The target is a cyanophage baseplate Pam3 plug gp18 domain-containing protein from Secundilactobacillus.

Target sequence (possibly one domain): MAQYDTIPCDPNQLPYEYTIIFDGKAYTLGFQYNEFSDQITVSISDDDGLIAREPLVLKQPIFQAVHYKDRLPLIELMPIDESGNEIEVNIDNLNLTVEIADTSTDLTDVGDDDG

Starting nanobody, numbered sequentially: QVQLQESGGGLVQAGGSLTLSCAVSGLTSNINVMGWFRQAPGKEREFVAAIILVDGRTYYTDSVKGRFTISRDNAKNTVFLQMNSLKPEDTAVYYCAAGRYFVRNGGNYELEDDYWGQGTQVTVSS

The two are predicted to dock like this:
Amino acid sequence: MAQYDTIPCDPNQLPYEYTIIFDGKAYTLGFQYNEFSDQITVSISDDDGLIAREPLVLKQPIFQAVHYKDRLPLIELMPIDESGNEIEVNIDNLNLTVEIADTSTDLTDVGDDDG
Amino acid sequence: QVQLQESGGGLVQAGGSLTLSCAVSGLTSNINVMGWFRQAPGKEREFVAAIILVDGRTYYTDSVKGRFTISRDNAKNTVFLQMNSLKPEDTAVYYCAAGRYFVRNGGNYELEDDYWGQGTQVTVSS
Repeated sequence: MAQYDTIPCDPNQLPYEYTIIFDGKAYTLGFQYNEFSDQITVSISDDDGLIAREPLVLKQPIFQAVHYKDRLPLIELMPIDESGNEIEVNIDNLNLTVEIADTSTDLTDVGDDDG
Repeated sequence: QVQLQESGGGLVQAGGSLTLSCAVSGLTSNINVMGWFRQAPGKEREFVAAIILVDGRTYYTDSVKGRFTISRDNAKNTVFLQMNSLKPEDTAVYYCAAGRYFVRNGGNYELEDDYWGQGTQVTVSS
């Protein structure tokens, strides 16, 4: 259900960016639409520039470090669909049935729940 | 509840200076940006300046760059707008605003999840 905070991504504003705070540090999240792949991509930057860019994929966390990371924040963001009926993230369903959830609270809470 | 209180407005001669203050009370845990907007009679409200609270990075609309300075008092959640070299075109109601997201879309700057003060009048006589 809607137990997560969400972060905004308005498909009618693409491309755009905004400043967001993770772990007491300011980052820039940027959002773009790729017409050829029909994908929305998200980028994260700090003062030194671009850190990562990834497509938004339903139920797949973004910006996950494979190993120890110095530049990425300790967060989990994931596109989720509360309806259970969507199969992808696209410009028609984002900010409607699909939202980008901040599931970082699950990182701290879910450690007890086997989830 | 979040409350924003502006002070420091008034009447000033062209070329003069004025300092606006904005204090936040209530809830501040998810406030990440504070800024100033202004609205002249018969016009839409426009962005003036913003400061990112965690690192002090600042942003300004082009018409005020070099004349206005936004700053903050870290201990008190208070933000200031120093306005120098004032012009009659700066006459407006100035609003303090606070928000969670500072959005940039081309040349447009906006706040989202935002809170607003009541405004303070600045009048610059020619």

All structures and binding effects here are computed predictions, not experimental findings.

## Trial 1: position 103

Mutating the binder's valine 103 to phenylalanine is predicted to benefit binding. In CDR3, Val103 lies against Tyr16 and Tyr18 on a target strand. Phenylalanine keeps those contacts and also reaches the target's Pro8, so the larger ring probably covers this hydrophobic patch more fully. The variant becomes the parent sequence.

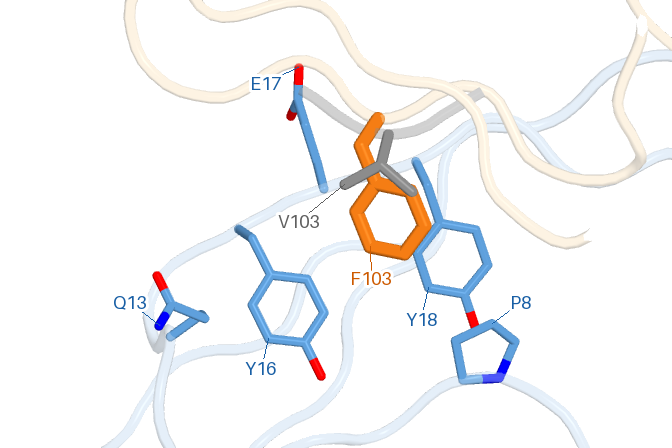
Valine 103 to phenylalanine near target Pro8, Tyr16 and Tyr18, with the old side chain gray, the new one orange and target residues blue. Dashes in these pictures mark polar contacts in a single prediction; the text follows the consensus of the predictions, so the two can differ.

## Trial 2: positions 101, 102 and 103

With tyrosine 101 to arginine, phenylalanine 102 to glutamine and phenylalanine 103 to valine, predicted affinity falls sharply, and no reliable binding mode emerges. In the parent, Tyr101 rests on target Pro8, Tyr18 and Ile20, while Phe102 hydrogen-bonds to target Thr19, backbone to backbone. Removing the rings at 101 and 103 plausibly strips the hydrophobic core of the interface, though no single mutation can be blamed.

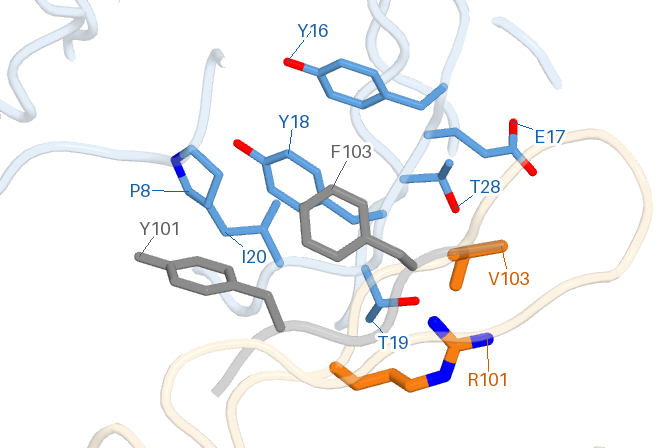
Tyrosine 101 to arginine and phenylalanine 103 to valine, overlaid on the parent pose near target Pro8, Tyr18 and Ile20.

## Trial 3: positions 102 and 105

If the binder takes on phenylalanine 102 to leucine and asparagine 105 to tyrosine, its modelled engagement with the target is enhanced. Leu102 preserves the backbone bond to target Thr19. Asn105 lies against target Tyr16, and tyrosine extends that contact to Gln13. The broader surface may outweigh the binder's loss of hydrogen bonds from Arg104 to target Thr19 and Thr28, but the mutations are not tested separately. Both carry forward.

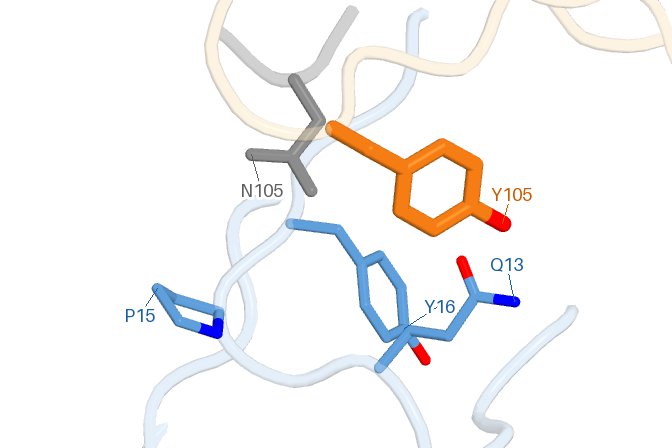
Asparagine 105 to tyrosine beside target Gln13, Pro15 and Tyr16.

## Trial 4: positions 101, 103 and 105

With tyrosine 101 to glutamate, phenylalanine 103 to tyrosine and tyrosine 105 to phenylalanine, the binder is expected to hold the target far less firmly. Its placement becomes uncertain. Glutamate is my main suspect, since it would put a charge against the target's Pro8, Tyr18 and Ile20, but the hydroxyl added at 103 or removed at 105 could also matter.

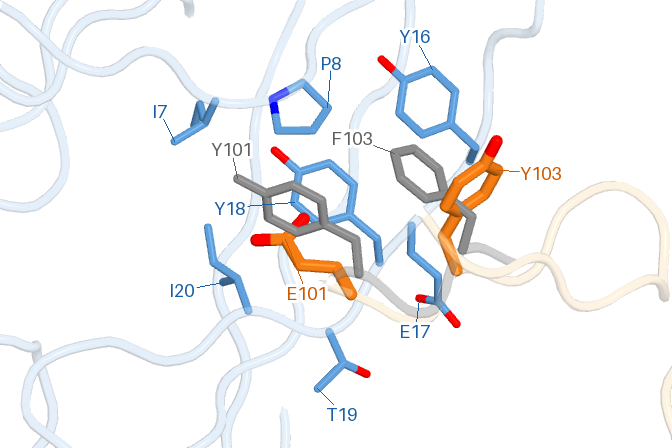
Tyrosine 101 to glutamate and phenylalanine 103 to tyrosine, overlaid on the parent pose near target Pro8, Tyr16, Tyr18 and Ile20.

## Trial 5: positions 100, 112 and 113

Together, arginine 100 to lysine, glutamate 112 to proline and aspartate 113 to alanine appear to improve predicted binding. None of these CDR3 positions has a persistent target contact in the parent, and afterward only Lys100 grazes target Thr19, so contacts do not explain the gain. Proline might stiffen the loop, or shedding negative charge might suit this acidic target. All three join the parent sequence.

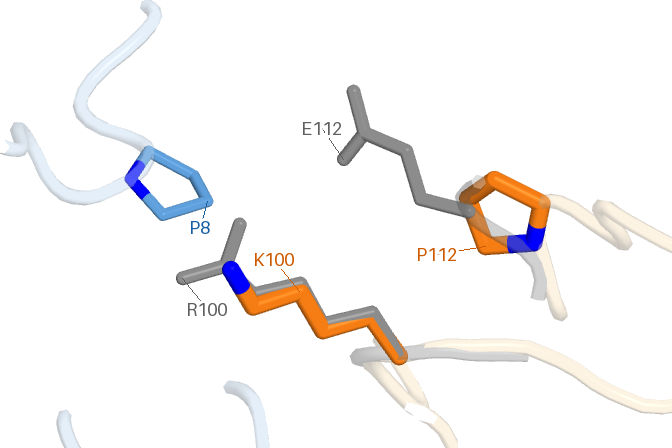
Arginine 100 to lysine and glutamate 112 to proline, with target Pro8.

## Trial 6: position 30

The computed effect of asparagine 30 to serine, judged against the parent sequence, is neutral. Neither small polar residue at this CDR1 position makes lasting contact with the target, which fits the result. Asn30 stays.

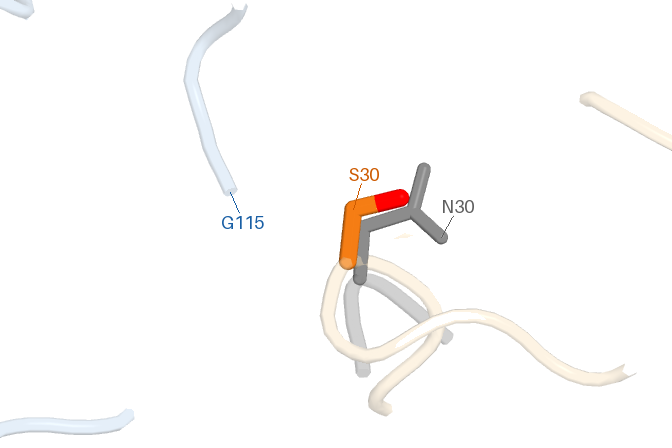
Asparagine 30 to serine, with target Gly115.

## Trial 7: positions 54, 102 and 104

Combining valine 54 to isoleucine, leucine 102 to asparagine and arginine 104 to glutamine is predicted to be strongly detrimental. The model cannot settle on a complex. In the parent, CDR2's Val54 sits against target Ile21, Gly24 and Ala26, where a larger residue might crowd. Leu102 and Arg104 pair their backbones with target Thr19 and Glu17, and new side chains could unsettle that pairing. The causes cannot be separated here.

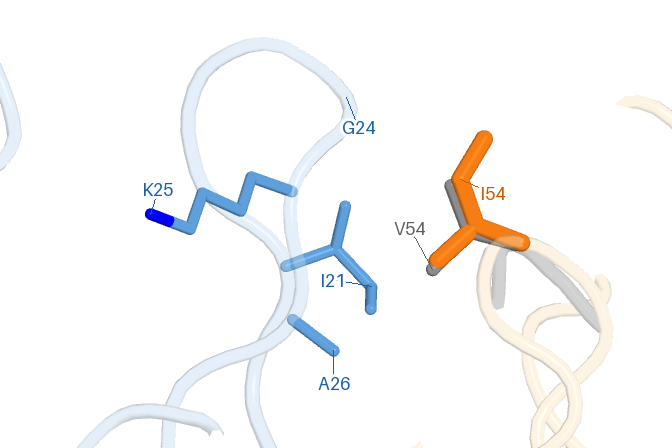
Valine 54 to isoleucine, overlaid on the parent pose near target Ile21, Gly24 and Ala26.

## Trial 8: positions 101, 103 and 104

The variant with tyrosine 101 to valine, phenylalanine 103 to leucine and arginine 104 to tyrosine has much lower predicted affinity and no dependable docking position. Valine and leucine are hydrophobic but may cover the target's Pro8 and Tyr18 less well than flat rings do. Replacing the binder's Arg104 could equally account for the loss.

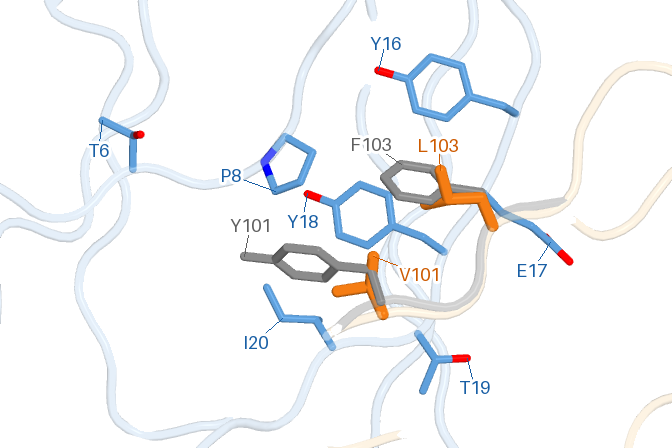
Phenylalanine 103 to leucine and tyrosine 101 to valine, overlaid on the parent pose near target Pro8, Tyr16, Tyr18 and Ile20.

## Trial 9: position 102

If the binder takes on leucine 102 to tyrosine, its modelled engagement is severely impaired. The backbone bond to target Thr19 disappears, and Tyr102 only brushes target Glu17, Tyr18 and Thr19. The binder's Arg104 regains a hydrogen bond to that threonine, apparently without compensating. Phenylalanine supports the backbone bond in earlier parents, so a ring alone is unlikely to be the problem. The added hydroxyl may be what fits poorly.

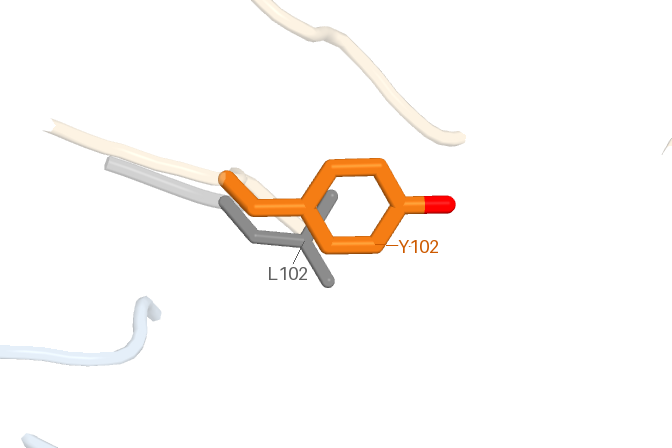
Leucine 102 to tyrosine, with no target residue close enough to draw.

## Trial 10: position 110

With glutamate 110 to asparagine, the binder is expected to hold the target about as firmly. This CDR3 position has no sustained contact before or after, and the result suggests that removing negative charge is not automatically helpful. Glu110 stays.

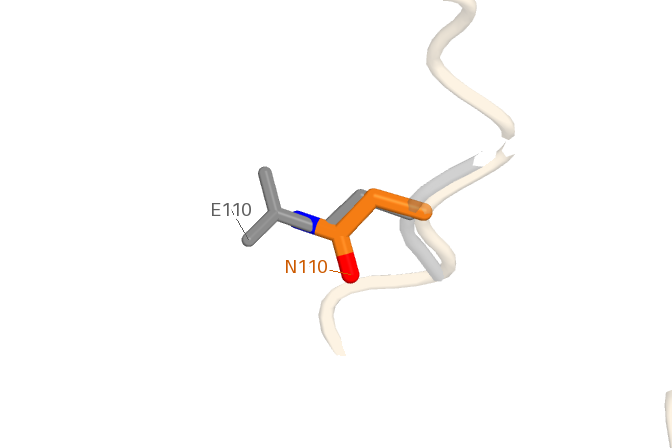
Glutamate 110 to asparagine, with no target residue close enough to draw.

## Trial 11: position 104

Arginine 104 to threonine appears to impair predicted binding greatly. Arg104 holds a backbone hydrogen bond with target Glu17, whereas Thr104 loses it and only skims target Tyr18. Threonine has the same backbone groups, so I infer that arginine's long, positive side chain helps seat the loop beside the acidic Glu17. The parent shows no steady side-chain contact to confirm that.

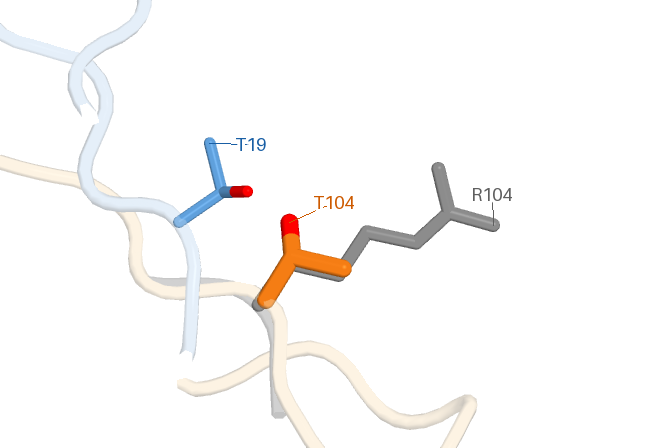
Arginine 104 to threonine near target Thr19, with the old binder overlaid on the new pose.

## Trial 12: position 100

The computed effect of lysine 100 to glutamine is neutral. Both side chains make only glancing contact with target Thr19, so a positive charge seems unnecessary here. The parent sequence keeps Lys100.

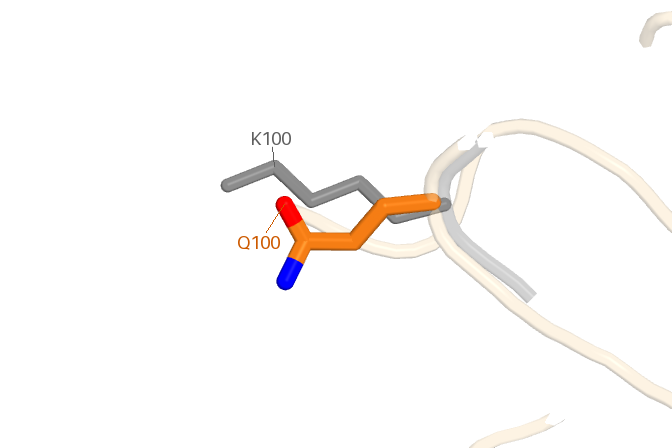
Lysine 100 to glutamine, with no target residue close enough to draw.

## Trial 13: positions 102 and 104

Leucine 102 to phenylalanine with arginine 104 to tryptophan is predicted to be highly detrimental. No trustworthy pose remains to show the backbone bonds to target Thr19 and Glu17. Because earlier parents accommodate Phe102, suspicion falls on the bulky, uncharged tryptophan, although it is not tested alone.

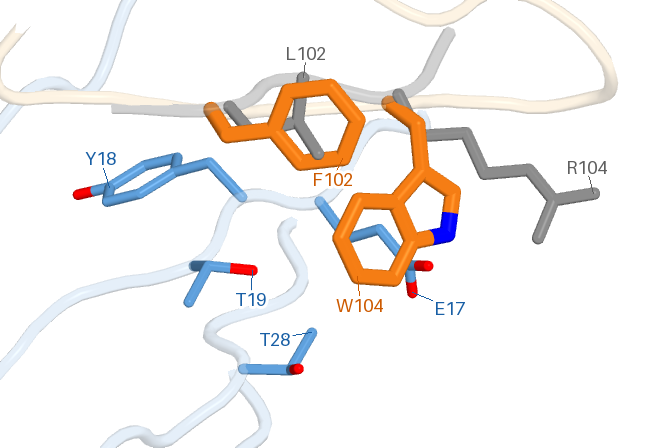
Arginine 104 to tryptophan and leucine 102 to phenylalanine, overlaid on the parent pose near target Glu17, Thr19 and Thr28.

## Trial 14: positions 55, 103 and 105

With aspartate 55 to asparagine, phenylalanine 103 to proline and tyrosine 105 to arginine, predicted affinity drops steeply, and the binding geometry is unresolved. Asparagine would remove a like-charge pairing between CDR2 and target Asp47, but any benefit is hidden. Proline sacrifices the ring at 103 and may distort the paired backbone. Arginine replaces Tyr105, which in this parent leans on target Tyr16 and Gln13 and hydrogen-bonds to the latter.

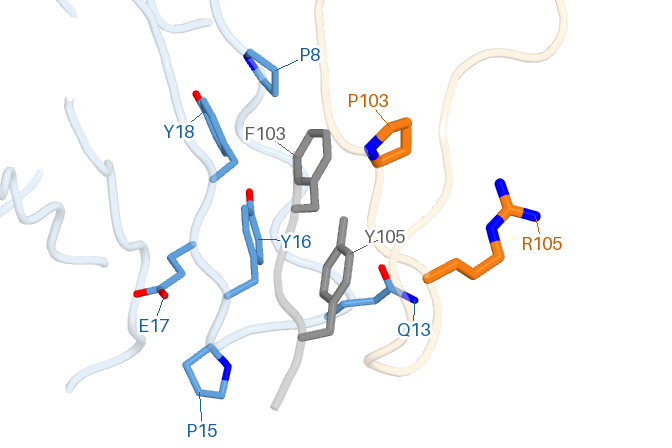
Phenylalanine 103 to proline and tyrosine 105 to arginine, overlaid on the parent pose near target Pro8, Gln13, Tyr16 and Tyr18.

## Trial 15: positions 103 and 105

If the binder takes on phenylalanine 103 to threonine and tyrosine 105 to arginine, its modelled engagement is greatly weakened, again without a credible pose. This happens with no proline at 103 and no change in CDR2. Losing both rings that flank target Tyr16 is a plausible cause, though their separate contributions are unknown.

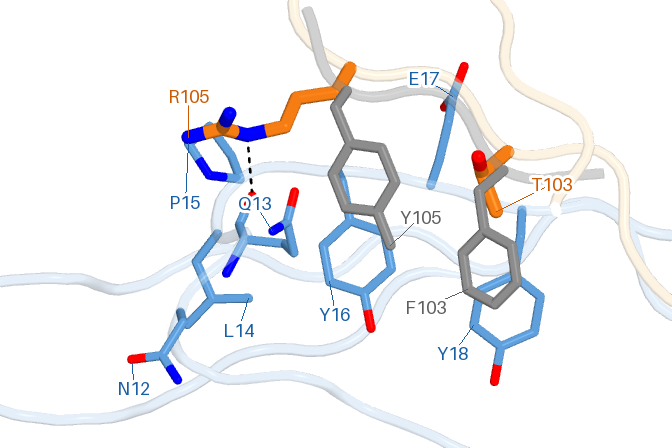
Tyrosine 105 to arginine and phenylalanine 103 to threonine near target Gln13, Tyr16 and Tyr18.

## The resulting design

The best design comes from trial 5 and carries Lys100, Leu102, Phe103, Tyr105, Pro112 and Ala113. It is predicted to bind far better than the start, with a confidently modelled interface.

Final sequence: QVQLQESGGGLVQAGGSLTLSCAVSGLTSNINVMGWFRQAPGKEREFVAAIILVDGRTYYTDSVKGRFTISRDNAKNTVFLQMNSLKPEDTAVYYCAAGKYLFRYGGNYELPADYWGQGTQVTVSS

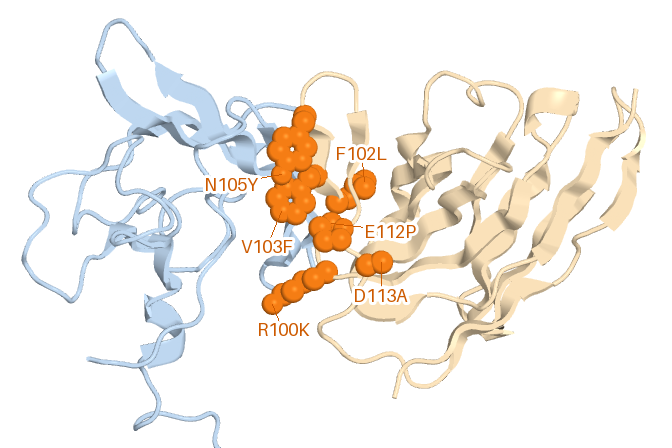
The final complex, with the target pale blue, the binder pale orange and side chains that differ from the start as orange spheres.

The predictions favor a CDR3 that pairs with the target's strand through backbone bonds, from Leu102 to target Thr19 and from Arg104 to target Glu17. Around these, they favor aromatic rings: Tyr101 and Phe103 over the target's Pro8 and Tyr18 patch, and Tyr105 against target Gln13 and Tyr16.

Supporting contacts come from the binder's Asn32 on target Ile21, Ile52 on target Thr19, compact Val54 near target Gly24, and Arg57 in a salt bridge with target Asp47. Binder positions 30, 100 and 110 tolerate the polar swaps tried. Lys100, Pro112 and Ala113 are favored as a set.

The clearest things to avoid are tyrosine at 102 and threonine at 104. Other replacements for Arg104, and smaller or charged residues in place of the three rings, are also disfavored, though that evidence comes from combined mutations.